# Editing a minibinder against an Acidobacteriota monooxygenase

The starting design is an 88-residue minibinder, modelled against an antibiotic biosynthesis monooxygenase from an Acidobacteriota bacterium (possibly just one domain of it).

Target: MFIVLYRWRVNSNLEQQFIENWLARTTYFLEKYDSLGSRLHRGSDGIWYSYAQWKSAEQREEAFESELNKISEARQKMQEAIEESLPEIQLETVSDFLILP

Starting binder: RLYTLEELMEVIEKILNIENLFMNFFLLRDGEMLPVNVKAIRNDDGTYNVKVIAQGETLEKDDLSFEEVLEVIESRLKELGGEKYRIQ

In silico complex, binder last:
């Protein structure tokens, strides 16, 4: 399992564009590349976070490369809304106590 | 994966041939990941305006040809000393 926390500063005038295209990208990764899901969060510190799970780092690399090669509109519109990408954080799950709704 | 500068510039050129460029990536230098934001927007007269933001500094050039945009981006990335690049 490969787990990543993505972090962004988002243009406040383009937040809906960011959300919609993040969802479109995430749907593409799920449907075409068997990603293990993702959740988008607006942080109280003004930073946007996406927790994402992948089967492996290689799977994520294949998915991102495919998306770039097709010049995805969703990718481009999401990227337009981003003011700054912060370095991603790789996570290791040590214990899992989440209760699914 | 990590891209070479040549590979990154090929991606940039491919995108800009089709539409406006909006790209965020990381420049890897001496074990450090530096965020880079690049925008290139085509004007009505067929020239381009480019903006490269890195390390809190903005490089901005207006009314460039297609080839001049690529040269400005590549030159700025070389000036920053990038060894490899990660695209998100």

The binder's first helix lies against target L68 and I71, while its first strand runs along the target from Q76 to P87. At the binder's ends, R1 forms a salt bridge with target E65, and the backbone of Q88 hydrogen-bonds to target R75 and Q79.

Every structure and binding outcome here comes from computation, not experiment. Each mutant is compared with the parent, the best design up to that point. Edits are always to the binder.

## 1. K14→P and L21→F

K14, in the first helix, touches target I71 and hydrogen-bonds to the backbone of target N69. L21, in the first strand, grazes target Q76. What happens with proline and phenylalanine in their places?

The pair is predicted to weaken binding, and is dropped. P14 loses the lysine's contacts, while F21 still only grazes Q76. Proline may also disturb the helix, though neither edit is tested alone.

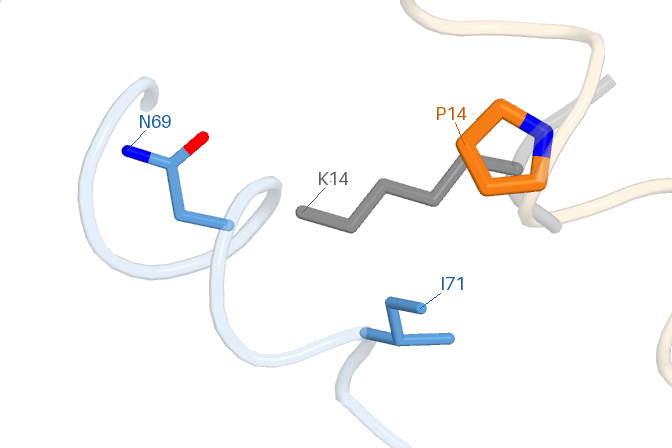
K14→P near target N69 and I71, with the old side chain gray, the new one orange and target residues blue. Only one of the repeated predictions is pictured each time, with dashes for its possible hydrogen bonds; the discussion ignores those that don't recur across predictions.

## 2. E19→Q

Binder E19 sits in a loop against target Q76. Does removing its charge matter?

Predicted binding is about the same, so the parent stays. Q19 is similar in size and rests against Q76 too, suggesting that this contact needs no charge.

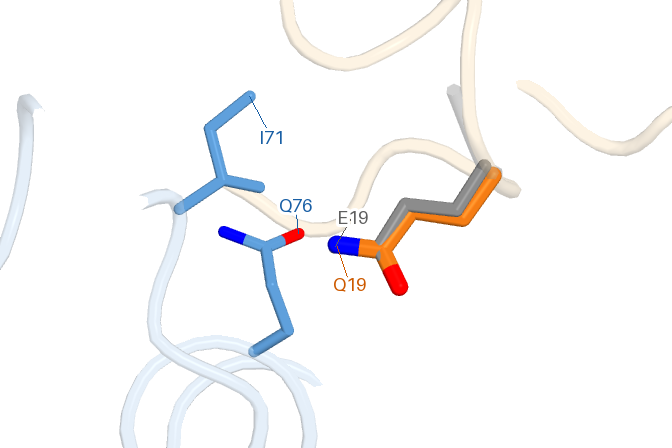
E19→Q near target I71 and Q76.

## 3. F26→G and L28→K

Both positions are in the first strand. F26 lies against target S85, L86 and P87, while L28 has no lasting contact. How does the binder fare with glycine and lysine here?

The edits are predicted to strengthen binding, and this mutant becomes the parent. Neither new residue steadily touches the target, but binder P35 now meets target S85 and L86, and binder Y3 hydrogen-bonds to target E65. Binder I15 loses its contact with target I71. Removing the ring may let the second strand settle closer, although the credit cannot be split between the edits.

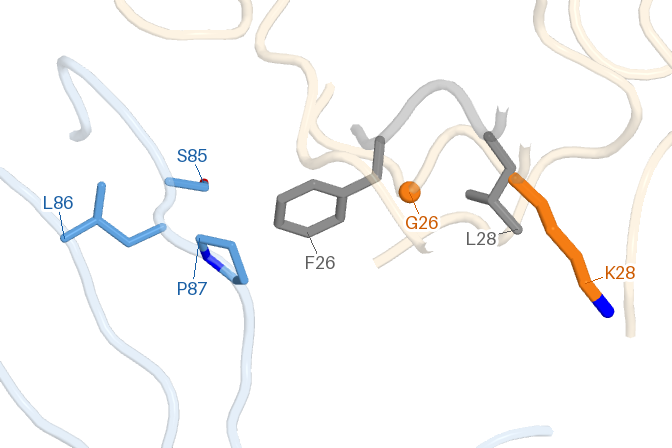
F26→G and L28→K, with target S85, L86 and P87.

## 4. L21→Q and F22→H

In the first strand, L21 brushes target Q76 and F22 rests against target Q79 and E80. Can polar residues take over?

This mutant is predicted to diminish binding sharply and is discarded. It cannot be placed reliably on the target, so its contacts are unknown. Lost nonpolar surface is a plausible cause.

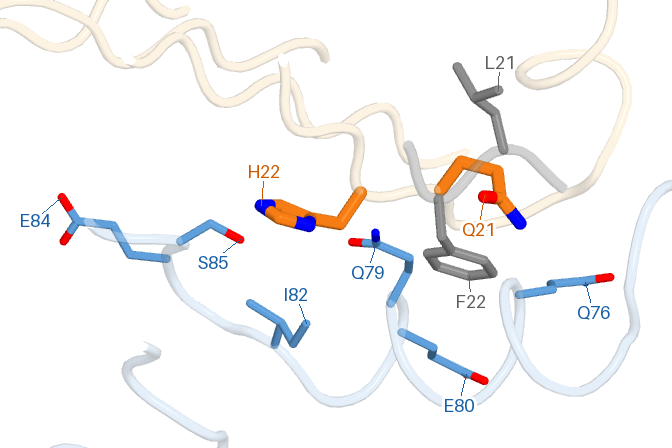
L21→Q and F22→H near target Q76, Q79 and E80.

## 5. Y3→D and Q88→W

Y3, in the opening loop, lies against target E65 and hydrogen-bonds to it. The terminal Q88 bonds through its backbone to target R75 and Q79. What do aspartate and tryptophan do here?

Together they are predicted to weaken binding, and the parent stands. W88 keeps the backbone bonds, but D3 leaves E65, and binder V11 loses target L68. Aspartate is short and shares E65's charge, which may explain part of the loss.

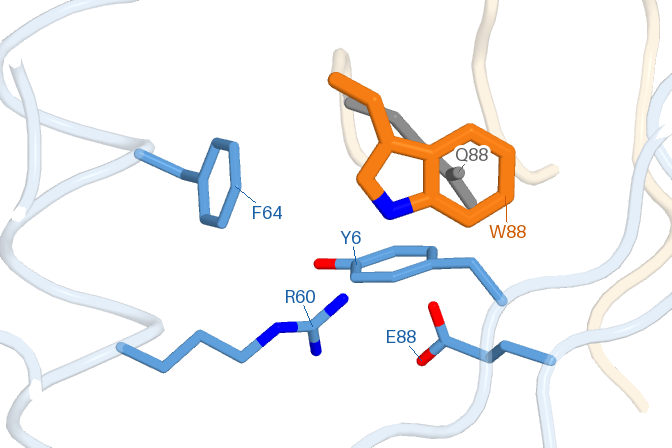
Q88→W, with target Y6, R60, F64 and E88.

## 6. Y3→I

Binder Y3 offers target E65 both a ring and a hydrogen bond. What if isoleucine alone replaces it?

The edit is predicted to diminish binding and is not kept. I3 makes no stable contact, and binder Q88 loses its bond to target R75. Tyrosine's reach and hydroxyl probably suit the glutamate better than a short hydrocarbon does.

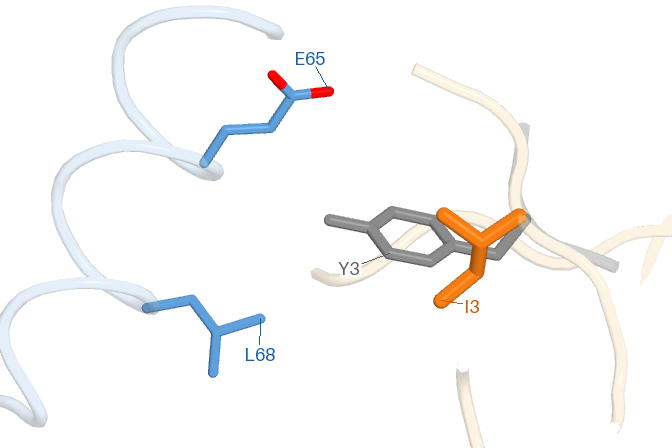
Y3→I near target E65 and L68.

## 7. F22→W

The ring of binder F22 lies against target Q79 and E80. How does a larger aromatic compare?

Tryptophan is predicted to weaken binding greatly and is rejected. W22 touches the same residues, but binder K39 loses its hydrogen bond to the backbone of target E80. The extra bulk may disturb a close fit.

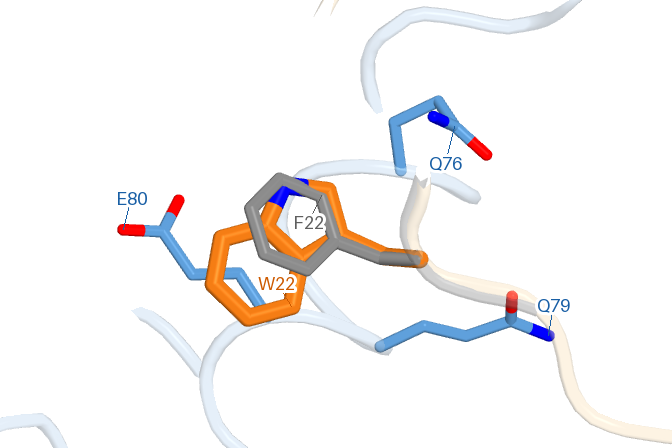
F22→W near target Q76, Q79 and E80.

## 8. G56→S

The backbone of G56, in a binder loop, hydrogen-bonds to target E84. What does adding a serine side chain do?

Predicted binding hardly moves, and the parent is retained. S56 keeps the backbone bond and adds another to E84, which may gain little over bonding with water.

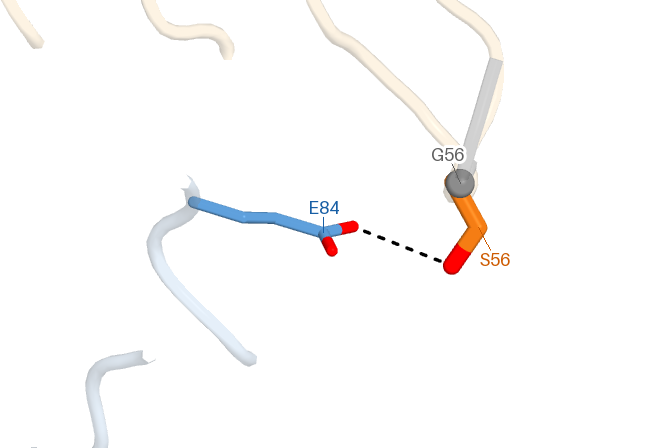
G56→S near target E84.

## 9. K14→R

In the current parent, helix residue K14 leans on target I71. Does arginine behave differently?

The swap is predicted to leave binding much as it was, and is not adopted. R14 only skims target N69, so the lysine's contact with I71 seems to contribute little.

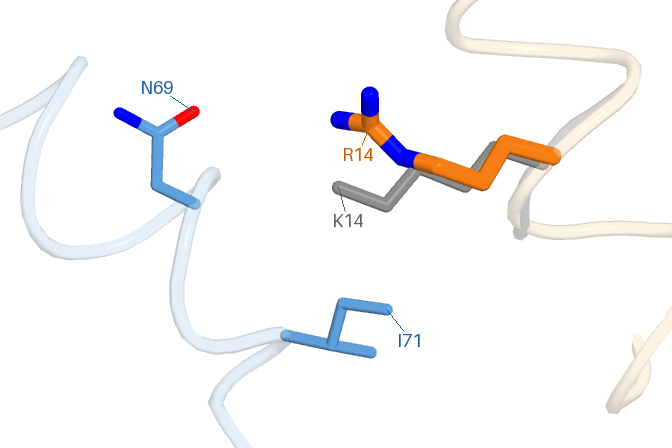
K14→R near target N69 and I71.

## 10. F22→M

Binder F22 meets target Q79 and E80 with a flat ring. What about flexible, nonpolar methionine?

This edit is predicted to diminish binding severely, so F22 stays. M22 touches target Q76 and E80 but not Q79. Hydrophobicity alone appears insufficient, and phenylalanine's shape probably matters.

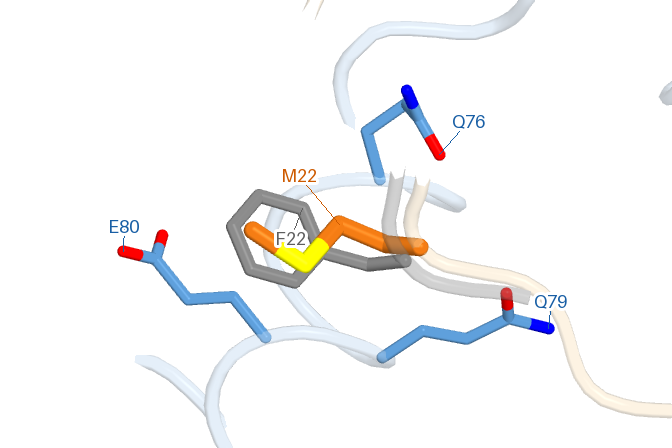
F22→M near target Q76, Q79 and E80.

## 11. N17→A and I18→E

In the first helix, N17 has no regular contact and I18 just reaches target I71. What follows from alanine and glutamate here?

Little change in binding is predicted, and the parent remains. Neither new residue engages the target, suggesting that this end of the helix is peripheral.

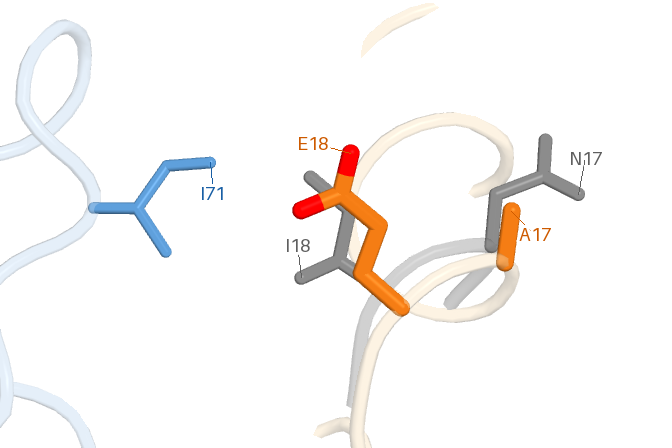
N17→A and I18→E, with target I71.

## 12. L21→H and F22→E

Binder L21 lightly touches target Q76, and F22 lies against target Q79 and E80. How do histidine and glutamate fare in this strand?

They are predicted to weaken binding drastically and are set aside. No trustworthy complex emerges. Glutamate removes the ring and would put a negative charge near E80, either of which could hurt, as could H21.

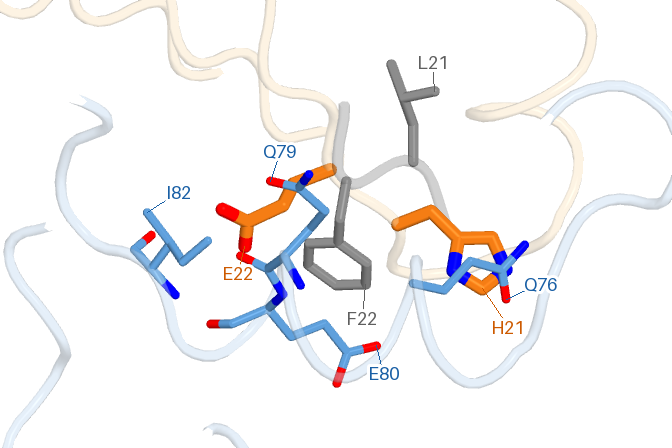
L21→H and F22→E near target Q76, Q79 and E80.

## 13. E19→N and L21→F

Loop residue E19 rests against target Q76, which strand residue L21 grazes. What comes of shortening the first and enlarging the second?

The combination is predicted to diminish binding greatly and is dropped. N19 loses contact, and F21 gains none. As in mutant 1, the backbone bond to Q76 moves from binder N20 to F22. Their shared L21→F edit may shift the strand, but it is never isolated.

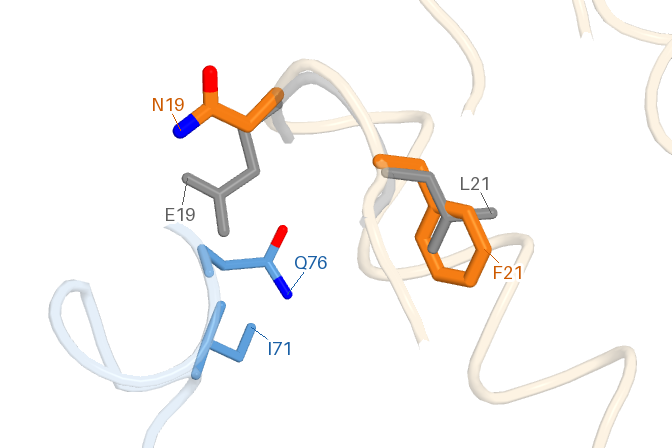
E19→N and L21→F near target I71 and Q76.

## 14. M23→S and K39→E

M23, in the first strand, brushes target L68, R75 and Q79. K39, in the second, lies against target E80 and hydrogen-bonds to the backbone of target E80 and I82. What do serine and a reversed charge bring?

This mutant is predicted to weaken binding markedly, leaving the parent in place. S23 no longer reaches L68, and E39 loses the hydrogen bonds. Glutamate cannot donate to backbone carbonyls as lysine does and may repel E80, though either edit could be responsible.

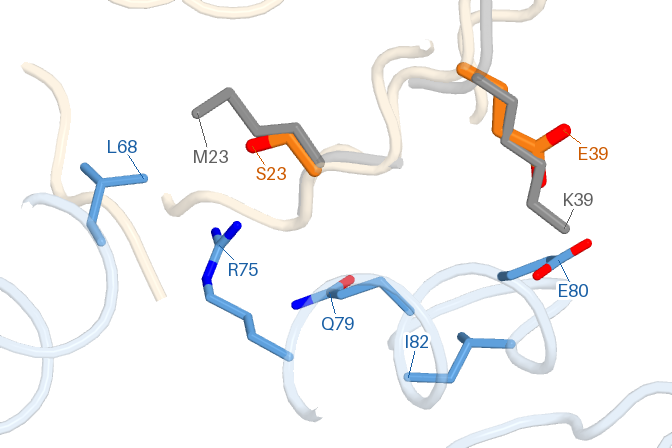
M23→S and K39→E, with target L68, R75, Q79, E80 and I82.

## 15. Y3→P and F22→M

Loop residue Y3 bonds to target E65, and strand residue F22 sits against target Q79 and E80. How do proline and methionine perform together?

The pair is predicted to diminish binding steeply and is not carried forward. P3 touches target L68 instead of E65, while M22 meets target Q76, Q79 and E80. F22→M does similar damage alone, so it could explain the result even with the Q79 contact kept.

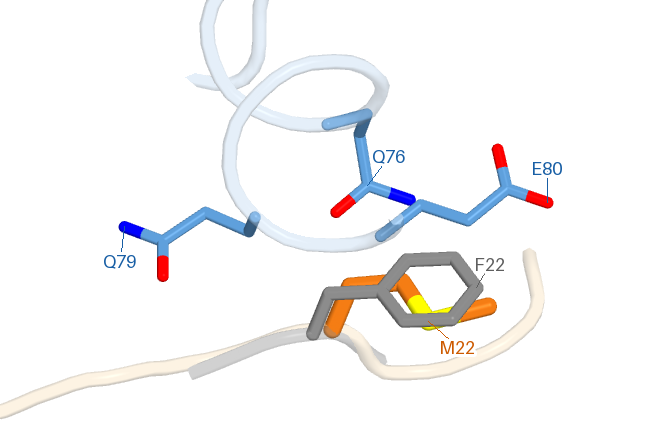
F22→M near target Q76, Q79 and E80.

## 16. F22→I and P35→A

Binder F22 contacts target Q79 and E80, while P35, in the second strand, nestles against target S85, L86 and P87. Can smaller nonpolar residues serve?

These edits are predicted to weaken binding heavily and are discarded. The model finds no dependable placement. Both trim side chains at the interface, so lost surface is a likely cause, but their shares are unknown.

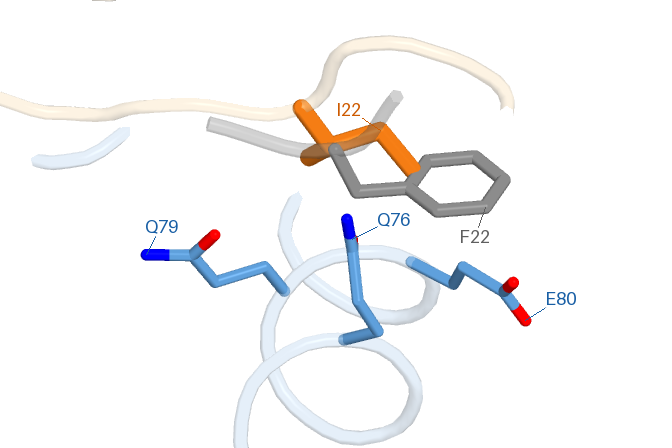
F22→I near target Q76, Q79 and E80.

## 17. R1→V and M23→N

The backbone of terminal R1 bonds to target E61, and strand residue M23 skims target L68, R75 and Q79. What changes with valine and asparagine?

The mutant is predicted to diminish binding by a wide margin, and the parent holds. V1 keeps the backbone bond. N23 gains hydrogen bonds to R75 and Q79 but, like S23, leaves L68. That nonpolar contact may be worth more than the new bonds, though losing R1's charge could also matter.

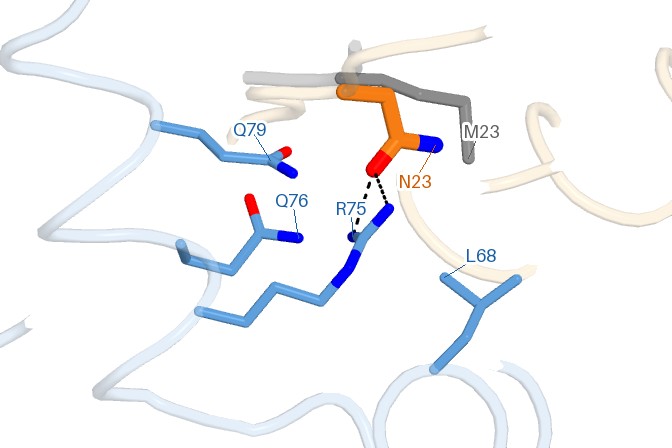
M23→N near target L68, R75, Q76 and Q79.

## 18. E19→Q

Loop residue E19 still lies against target Q76. What does glutamine do in a parent carrying G26 and K28?

Here the edit is predicted to boost binding, and it is kept. Q19 only brushes target I71 and Q76, so contacts do not explain the gain. The same edit is neutral in mutant 2, and the difference may reflect the changed parent or variation between predictions.

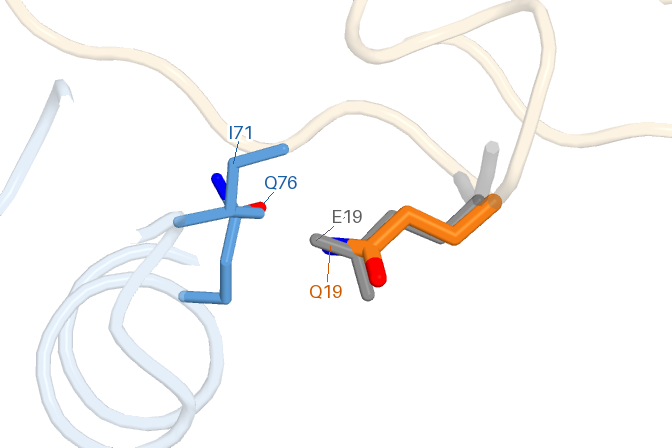
E19→Q near target I71 and Q76.

## The resulting design

The best design is mutant 18, which carries E19→Q, F26→G and L28→K. Its interface is confidently modelled, and its predicted binding is far stronger than the starting design's.

Final binder: RLYTLEELMEVIEKILNIQNLFMNFGLKRDGEMLPVNVKAIRNDDGTYNVKVIAQGETLEKDDLSFEEVLEVIESRLKELGGEKYRIQ

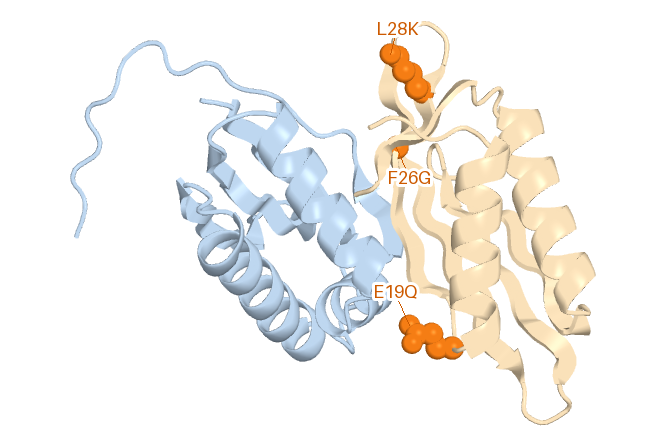
The final complex, with the target pale blue, the binder pale orange and side chains that differ from the start as orange spheres.

## What the target wants

The predictions most clearly favor phenylalanine at binder position 22, against target Q79 and E80. Tryptophan and methionine each carry a large predicted cost alone, and histidine, glutamate and isoleucine fare poorly in paired edits. Tyrosine is preferred at position 3, where it hydrogen-bonds to target E65.

On the less certain evidence of paired edits, the models favor leucine at 21, nonpolar methionine at 23 beside target L68, and lysine at 39 donating to the target's backbone at E80 and I82. They also favor glycine at 26 together with lysine at 28, with binder P35 lying against target S85 to P87. Glutamine at 19 is neutral or helpful. Binder V11, N24, N37 and I87 also line the interface but are untested.

Arginine at 14, serine at 56 and the edits at 17 and 18 make little predicted difference. The predictions argue against reshaping the strand from 21 to 23, putting acidic residues beside target E65 or E80, and assuming that an extra hydrogen bond makes a better design.